# Minibinder mutations against a Panicum virgatum BLOC-1 subunit

Target, biogenesis of lysosome-related organelles complex 1 subunit 7: MDGADLPSPSSSTAGAGARRPEGAGEGSGADGERAASPPERCEALAAAIAGVLGGALREHEARAAATARSQDEVAAAADRLNGELDKLLENAPSLVIMQHSTRISTIRKRISALNMLLKSIQRRIDNIDRIISTGLTSGTVHVNNVII

Starting minibinder, 89 residues: SREEAFFALTPEQRELHRRIVEVLAEVAEKLPEAPRVLERLARRSGGRAERRLARELRRPASEVREDARELRAFLLYKLRRADEAERRR

Modelled complex:
């Protein structure tokens, strides 16, 4: 048993010089000098699970933030474009623009309705996120019936 | 003629029509993104609530796009005819 001077694979990303020959046939420990006890293996597994969950949570939060920014951009574009249509209707009452005023006004009203709905949906998503966050702290949440 | 009068636009009136065309193009391009962004979130999260919310946006966004495209197409036609009428003078 004492003839095992081969490198340990505990740091396989370290390039060609990494010589840690410990661990043949043993449970894998962080330092490789002794076998990991059952409690140490449980702690290592728990830490690995926590790391995976933390990474998944951070990725979800990044996607949610990117989605929120994209929705804010659409809402801002809707407000800006409605403002441009208002200026065209208000500041240029030429007979030629008046020929199109009903159609432009209809489009403006539809943009406003879309933007109001979009903002309402963002608030409903924010409320869902708050409920989920509270439920994760308390452990009891019924989420699906909030949005109907 | 009535046709020439309908398509006779001053340079100032042509600029107003071009500005409207530009705004409507942007409306048709940008505002349909509202349901699409939420649909992407719904697919990745698997959430039924997000899918339902995206569906609520789908029809209003489509109506805005189609209205904007339709009026824009008509105004572009009108501008083309006004340019033709100007060259004949």
């Amino acid at each position: 048993m004492d003839g095992a001077d081969l490198p340990s694979p505990s740091s396989s990303t370290a390039g060609a010089g990494a010589r840690r020959p410990e661990g043949a046939g043993e449970g894998s420990g962080a330092d490789g000098e002794r076998a990991a006890s059952p409690p140490e293996r449980c702690e290592a597994l728990a830490a690995a699970i926590a790391g995976v969950l933390g990474g998944a949570l951070r990725e979800h939060e990044a996607r949610a933030a990117a989605t929120a920014r994209s929705q804010d951009e659409v809402a801002a574009a809707a407000d800006r474009l409605n403002g441009e249509l208002d200026k065209l209707l208000e500041n240029a009452p030429s007979l030629v623009i008046m020929q199109h005023s009903t159609r432009i006004s209809t489009i403006r009203k539809r943009i406003s309705a879309l933007n109001m709905l979009l903002k309402s949906i963002q608030r409903r998503i924010d409320n869902i996120d708050r409920i989920i966050s509270t439920g994760l702290t308390s452990g009891t949440v019924h989420v699906n019936n909030v949005i109907i | 003629s009535r046709e020439e009068a309908f398509f006779a636009l001053t340079p100032e009136q042509r600029e107003l029509h071009r500005r409207i065309v530009e705004v409507l193009a942007e409306v048709a391009e940008k505002l349909p993104e509202a349901p699409r962004v939420l649909e992407r979130l719904a697919r990745r999260s698997g959430g039924r609530a997000e899918r339902r919310l995206a569906r609520e946006l789908r029809r209003p966004a489509s109506e805005v796009r189609e209205d904007a495209r339709e009026l824009r197409a008509f105004l572009l036609y009108k501008l083309r005819r006004a340019d033709e009428a100007e060259r004949r003078r």

The site ran along helical stretches of the target on either side of a loop at Ala92 to Ser94, mixing leucines and isoleucines with charged residues. The binder met it mainly through its second and third helices. All structures here were computed, and every gain, loss or neutral effect is an estimate rather than a measurement. Each mutant was made from, and compared with, the best binder so far, called the parent sequence.

## Glu33→Arg + Val37→Arg

Binder Glu33 grazed target Val74, while Val37 rested against target Thr67, Ser70 and Gln71. Predicted binding with this pair worsened sharply. Both arginines reached only target Ser70, and binder Ile20, Leu24 and Leu31 lost hydrophobic contacts. The helix may have shifted, though neither mutation could be singled out.

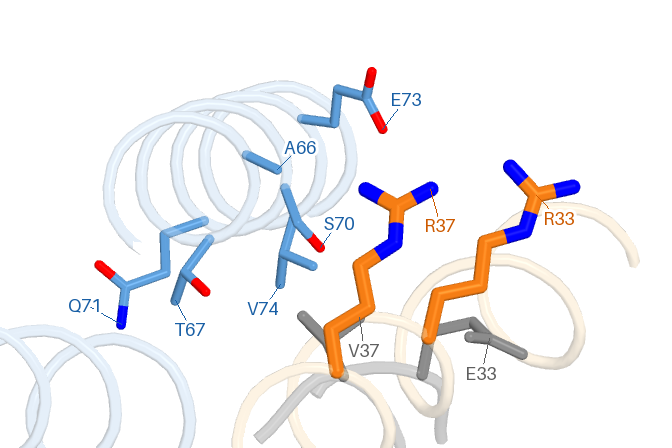
Val37→Arg and Glu33→Arg near target Thr67, Ser70, Gln71 and Val74, with old side chains gray, new ones orange and target residues blue. Only one of the repeated predictions is pictured each time, with dashes for its possible hydrogen bonds; the discussion ignores those that don't recur across predictions.

## Gln13→Leu + Leu75→Glu

Binder Gln13 lay against target Val96, and Leu75 against target His100. Applied to the parent sequence, the mutations strongly disfavored binding in the model. No reliable pose emerged. A charge replacing a packed leucine may have been costly.

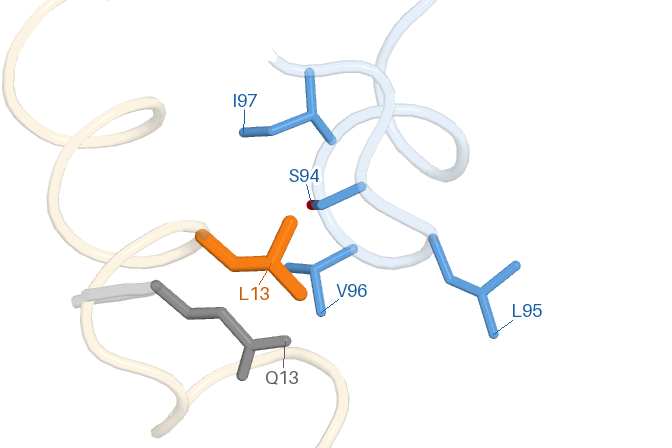
Gln13→Leu, overlaid on the parent pose, near target Val96 and Ile97.

## Arg48→Ile + Leu71→Ile

Binder Arg48 had no consistent partner, and Leu71 touched target Arg103 and Ile107. The prediction put binding far down. Ile71 kept both contacts and Ile48 made none, but binder Leu9 and Leu16 left target Val96 and Ile97, respectively. Isoleucine's branching near the backbone may have disturbed the helix.

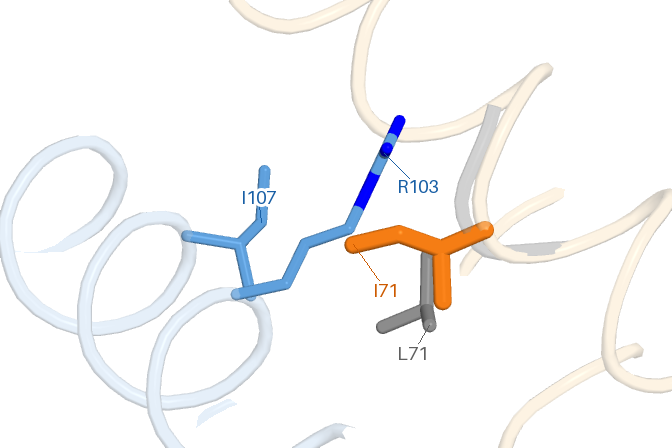
Leu71→Ile beside target Arg103 and Ile107, with the old binder overlaid on the new pose.

## Arg19→Tyr + Phe74→Trp

Binder Arg19 formed a salt bridge with target Glu84 and touched Leu88; Phe74 met target His100. Modelled binding deteriorated greatly, leaving no dependable pose. The lost charge pair or the bulky new rings could have been responsible.

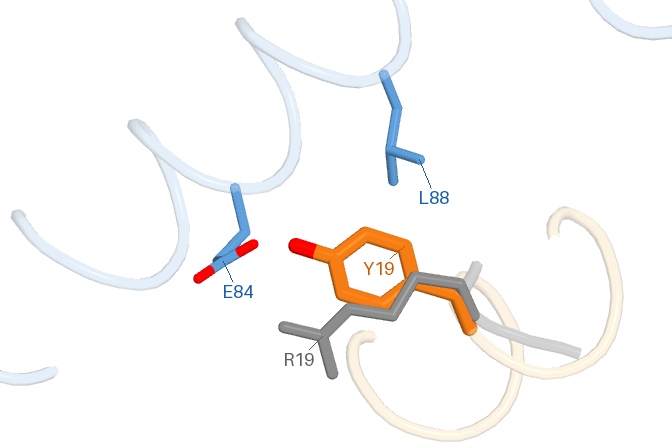
Arg19→Tyr near target Glu84 and Leu88, superimposed on the parent pose.

## Arg19→Pro + Leu75→Asn

This mutant replaced binder Arg19, which met target Glu84 and Leu88, and Leu75, which met target His100. It was predicted to disfavor binding heavily and could not be placed with confidence. Proline tends to break helices, and asparagine removed hydrophobic surface.

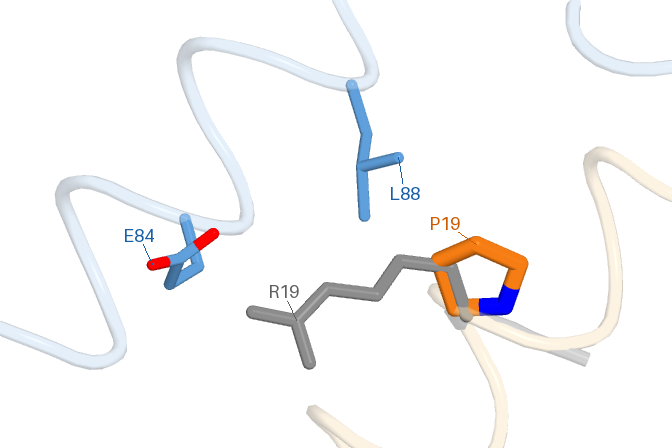
Arg19→Pro, overlaid on the parent pose, beside target Glu84 and Leu88.

## Val23→Phe + Arg48→His

Binder Val23 sat against target Glu84 and Leu85, while Arg48 had no lasting contact. The computed verdict was a steep drop in binding, with an uncertain pose. Phenylalanine was plausibly too large for the valine's space, although His48 could have contributed.

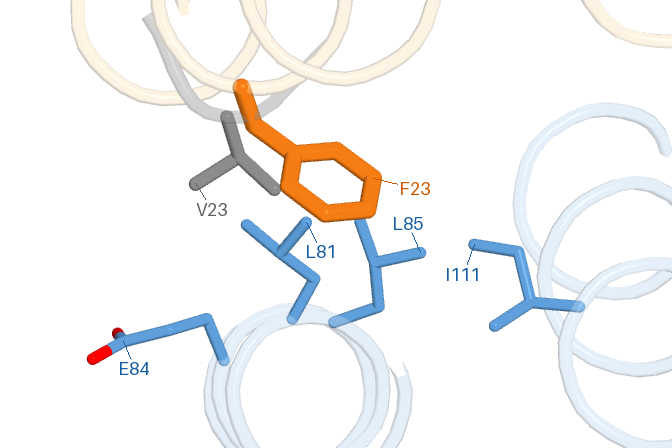
Val23→Phe among target Leu81, Glu84 and Leu85, superimposed on the parent pose.

## Leu31→Tyr + Asp67→Tyr

Binder Leu31 nestled among target Ala77, Ala78 and Ile111. Asp67 touched target Ile107 and paired with Arg110. Expected binding with the tyrosines became much worse, and no convincing pose remained. Crowding and the loss of a salt bridge were both possible causes.

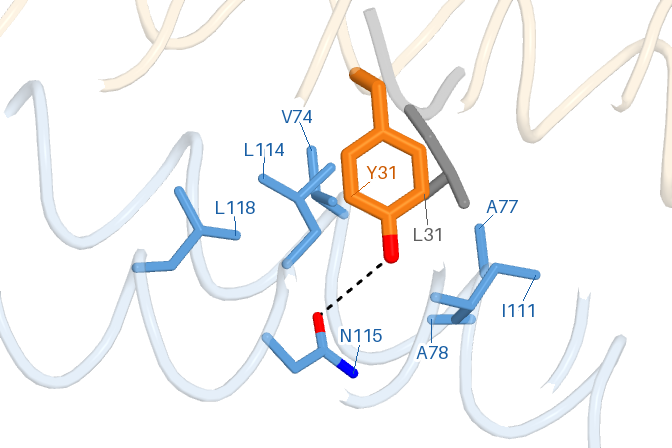
Leu31→Tyr among target Ala77, Ala78 and Ile111.

## Leu24→Gln + Leu57→Ala

Binder Leu24 contacted target Ile107, and Leu57 covered target Leu117, Leu118 and Ile121. In the parent sequence, these mutations strongly disfavored predicted binding and left the pose unresolved. Making one leucine polar and shortening the other probably weakened hydrophobic packing.

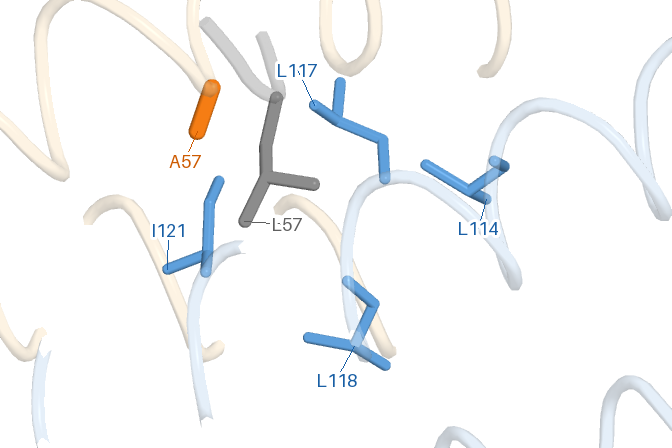
Leu57→Ala, overlaid on the parent pose, facing target Leu117, Leu118 and Ile121.

## Glu26→Ala + Glu33→Ala

Binder Glu26 paired with target Arg80 and touched Leu81; Glu33 brushed target Val74. Binding was computed to be far lower. Ala26 retained only target Leu81, and Ala33 had no stable contact. The missing salt bridge was a likely factor, though not tested alone.

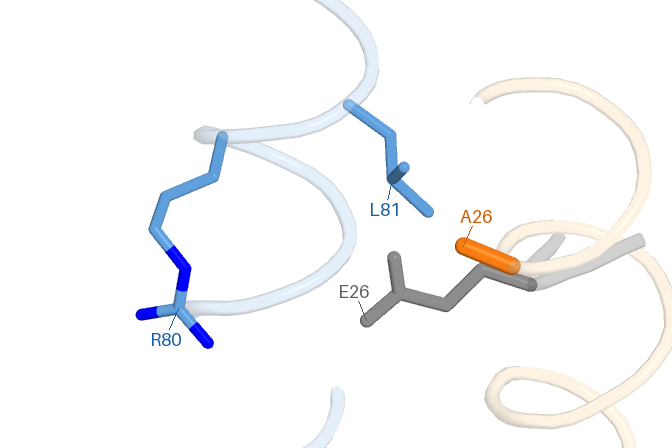
Glu26→Ala beside target Arg80 and Leu81.

## Glu50→Ile + Arg59→Glu

Neither binder Glu50 nor Arg59 had a steady target partner. Predicted binding with this pair improved, and the mutant became the parent sequence. Ile50 lightly touched target Ile125 and Ile128, while Glu59 stayed unengaged. At target Arg110, binder Asp67 gained packing and Glu63 lost its salt bridge. Isoleucine may have suited the hydrophobic patch better than glutamate, but the mutations were not separated.

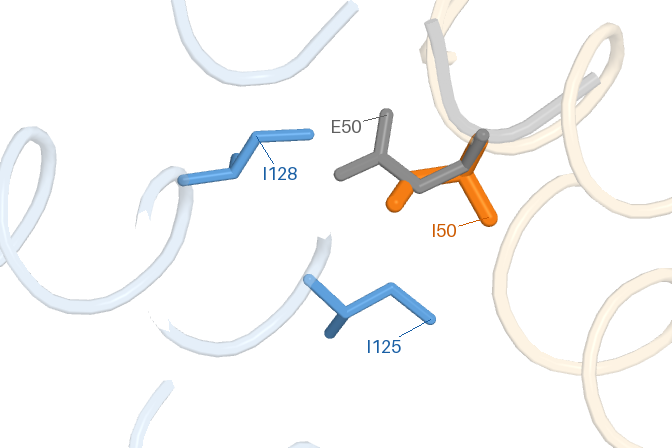
Glu50→Ile near target Ile125 and Ile128.

## Phe6→Leu + Phe74→Leu

Binder Phe6 made no consistent contact, and Phe74 leaned on target His100. The pair was roughly binding-neutral in the model and was not kept. Leu6 stayed free and Leu74 still met target His100, suggesting that this contact did not require a ring.

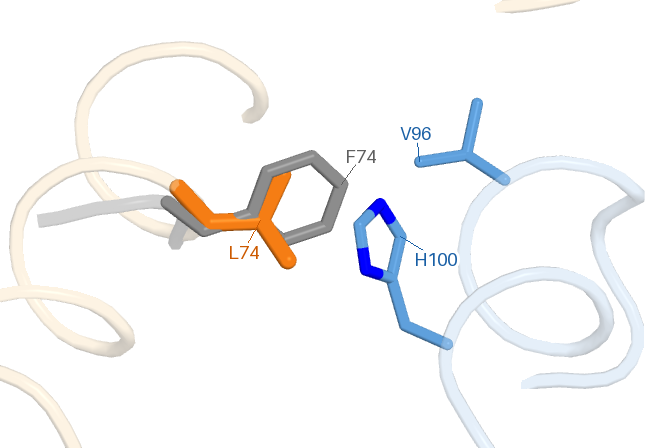
Phe74→Leu near target Val96 and His100, with the old binder superimposed on the new pose.

## Pro60→Leu + Glu63→Asp

Binder Pro60 skimmed target Leu114 and Leu117, and Glu63 just reached target Arg110. The prediction had binding down sharply, without a trustworthy pose. Such light contacts did not explain the drop; the proline may have shaped the backbone.

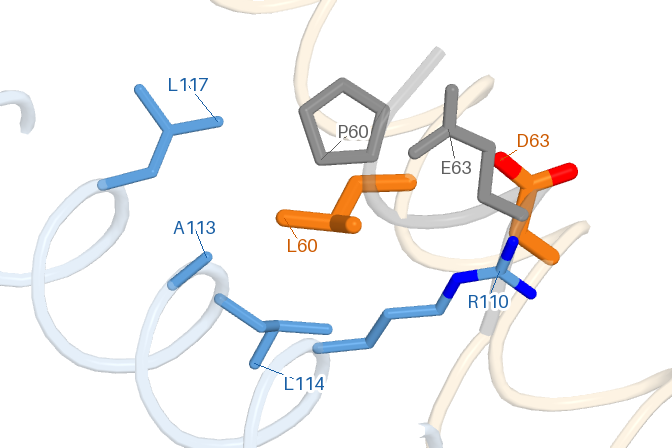
Pro60→Leu and Glu63→Asp facing target Arg110, Leu114 and Leu117.

## Arg44→Leu + Glu70→Asp

Binder Arg44 lay against target Arg63, and Glu70 grazed target Arg103. Modelled binding held about level, so the parent sequence stayed. Leu44 kept its packing and added a backbone hydrogen bond to target Arg63, while Asp70 still grazed target Arg103. These peripheral positions appeared tolerant.

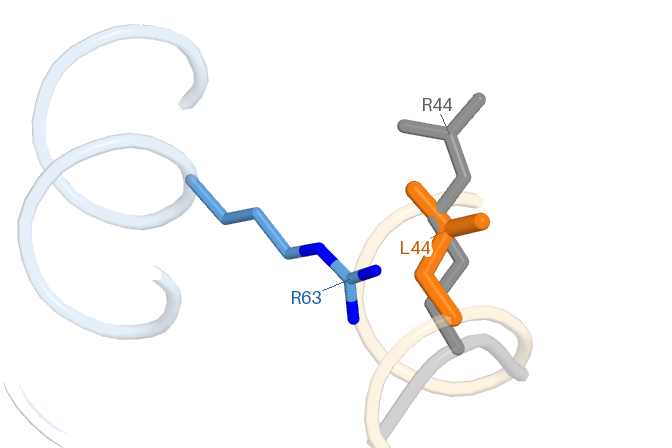
Arg44→Leu beside target Arg63.

## Glu56→Pro + Leu57→Pro

Binder Glu56 formed a salt bridge with target Arg124, and Leu57 met target Leu117, Leu118 and Ile121. The prolines were predicted to disfavor binding severely, and no reliable pose was found. They probably disrupted the third helix as well as removing both side chains' interactions.

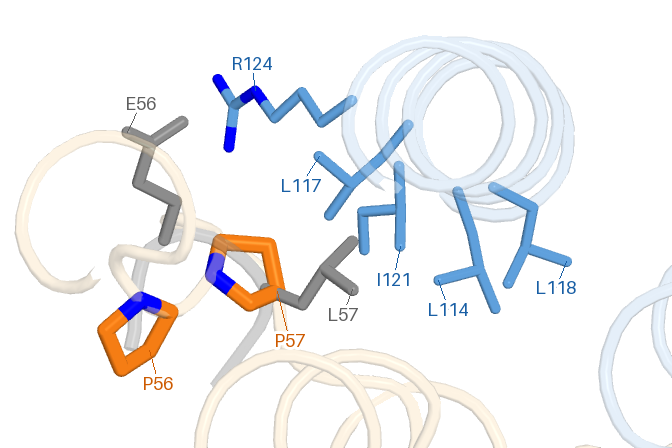
Leu57→Pro and Glu56→Pro opposite target Leu117, Leu118, Ile121 and Arg124.

## Val64→Thr + Phe74→Leu

Binder Val64 touched target Arg110 and Ile111, and Phe74 touched target His100. Computed binding went down. Thr64 lost target Ile111, while Leu74 preserved its contact. Since Leu74 had appeared in a neutral mutant, the likelier cause was threonine's hydroxyl in a hydrophobic spot.

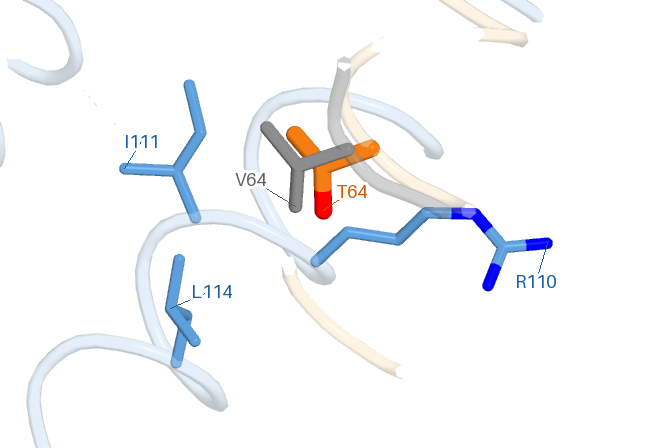
Val64→Thr near target Arg110, Ile111 and Leu114.

## Arg19→Gln + Leu57→Ala

In this parent sequence, binder Arg19 rested on target Leu88, and Leu57 on target Leu117, Leu118 and Ile121. Predicted binding with the pair worsened. Gln19 kept its contact, but Ala57 only skimmed the patch, and binder Ile20, Leu31 and Leu38 lost hydrophobic contacts. Alanine was probably too short.

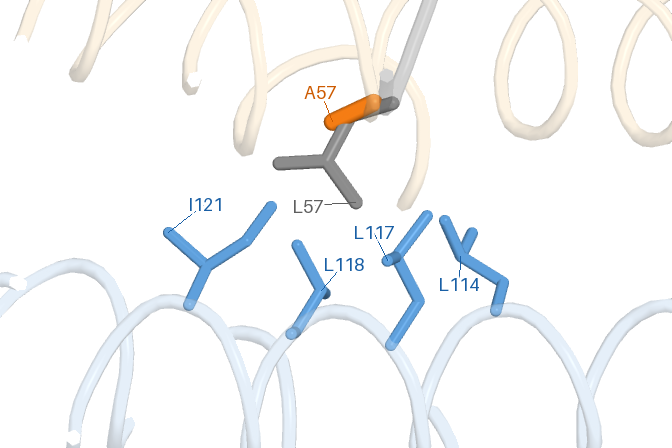
Leu57→Ala facing target Leu114, Leu117, Leu118 and Ile121.

## Val37→Arg + Lys78→Leu

Binder Val37 contacted target Thr67 and Ser70, and Lys78 hydrogen-bonded to target Gln99 and His100. Applied to the parent sequence, the mutations favored predicted binding, and both were carried forward. Arg37 retained the valine's partners, while Leu78 traded the hydrogen bonds for packing on target Val96. Binder Phe7 also reached that valine, and Gln13 hydrogen-bonded to the backbone of target Ala92.

A hydrophobic cluster around target Val96 plausibly helped, although neither mutation was isolated. Arg37 had fared badly alongside Arg33, so its effect may have depended on context.

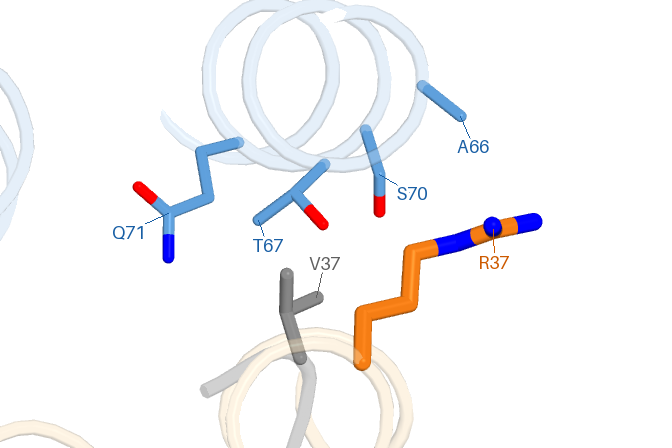
Val37→Arg near target Thr67, Ser70 and Gln71.

## Phe7→Tyr + Val23→Ile

Binder Phe7 sat on target Val96, and Val23 on target Arg80 and Leu81. The estimate for binding was about flat, and the mutant was set aside. Both new residues kept those partners, though binder Val27 lost target Leu81. These modest enlargements apparently fitted.

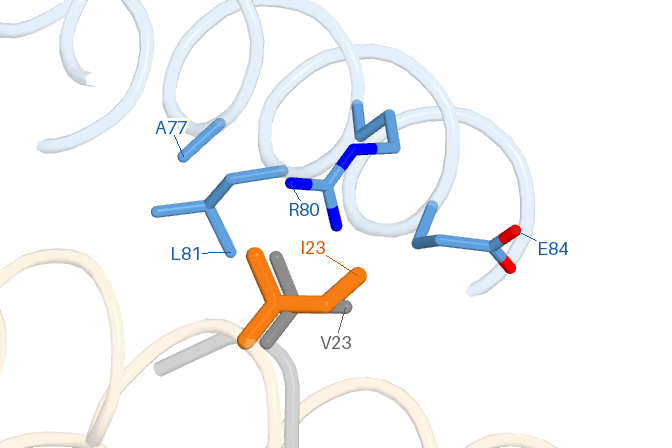
Val23→Ile among target Ala77, Arg80, Leu81 and Glu84.

## Arg40→Glu + Arg81→Lys

Binder Arg40 and Arg81 both lacked lasting target contacts. Expected binding held roughly steady, and the parent sequence remained. Glu40 formed a salt bridge with target Arg63 and Lys81 stayed free, while binder Ile50 lost target Ile128. The gain and loss may have offset each other.

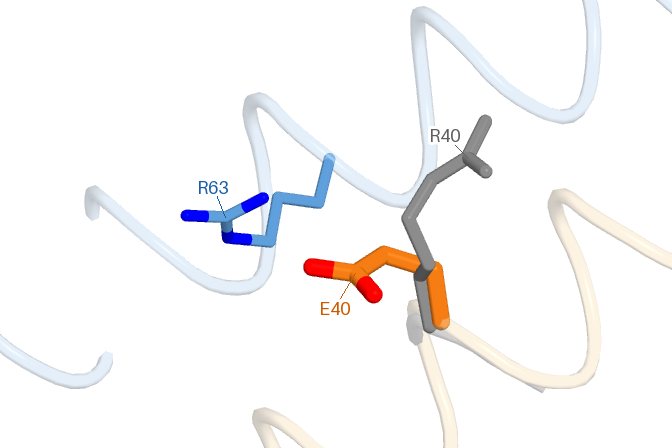
Arg40→Glu beside target Arg63.

## Glu50→Ile + Arg59→Glu + Val37→Arg + Lys78→Leu

The best design combined these mutations. It was predicted to bind far better than the starting sequence, with a confidently modelled interface.

Final sequence: SREEAFFALTPEQRELHRRIVEVLAEVAEKLPEAPRRLERLARRSGGRAIRRLARELREPASEVREDARELRAFLLYLLRRADEAERRR

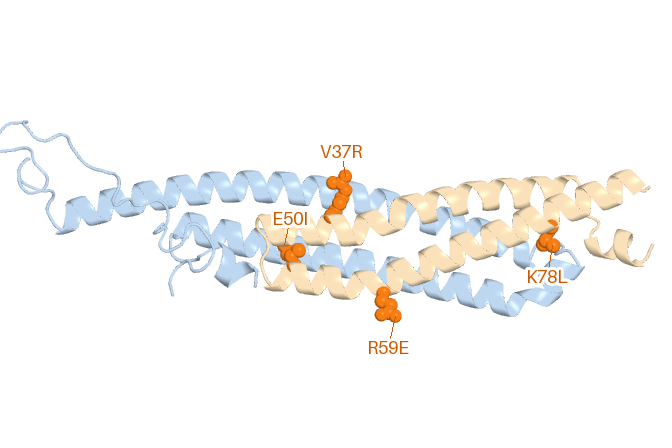
The final complex, with the target pale blue, the binder pale orange and the side chains changed from the start shown as orange spheres.

## What the predictions favored

The predictions favored a continuous strip of aliphatic side chains on intact helices. Binder Leu16, Ile20, Val23, Leu24, Val27 and Leu31 followed the target from Leu88 to Val74. Binder Leu38, Leu53, Leu57, Val64 and Leu71 covered the target from Ile107 to Ile125. The retained mutants added hydrophobic residues at both ends: binder Ile50 at target Ile128, and binder Leu78 joining Phe6, Phe7 and Phe74 around target Val96.

Complementary charges lined the strip. Binder Glu26, Glu56, Asp67 and Glu70 paired with target Arg80, Arg124, Arg110 and Arg103, respectively, and binder Arg19 and Lys30 with target Glu84 and Glu73. An extra bridge to target Arg63 came with no predicted gain.

The predictions argued against new prolines within helices, aromatic rings at binder positions 23 and 31, alanine at 26 and 57, and polar residues at 24, 64 and 75. Because every mutant carried a pair of mutations, these position-specific preferences remained inferences.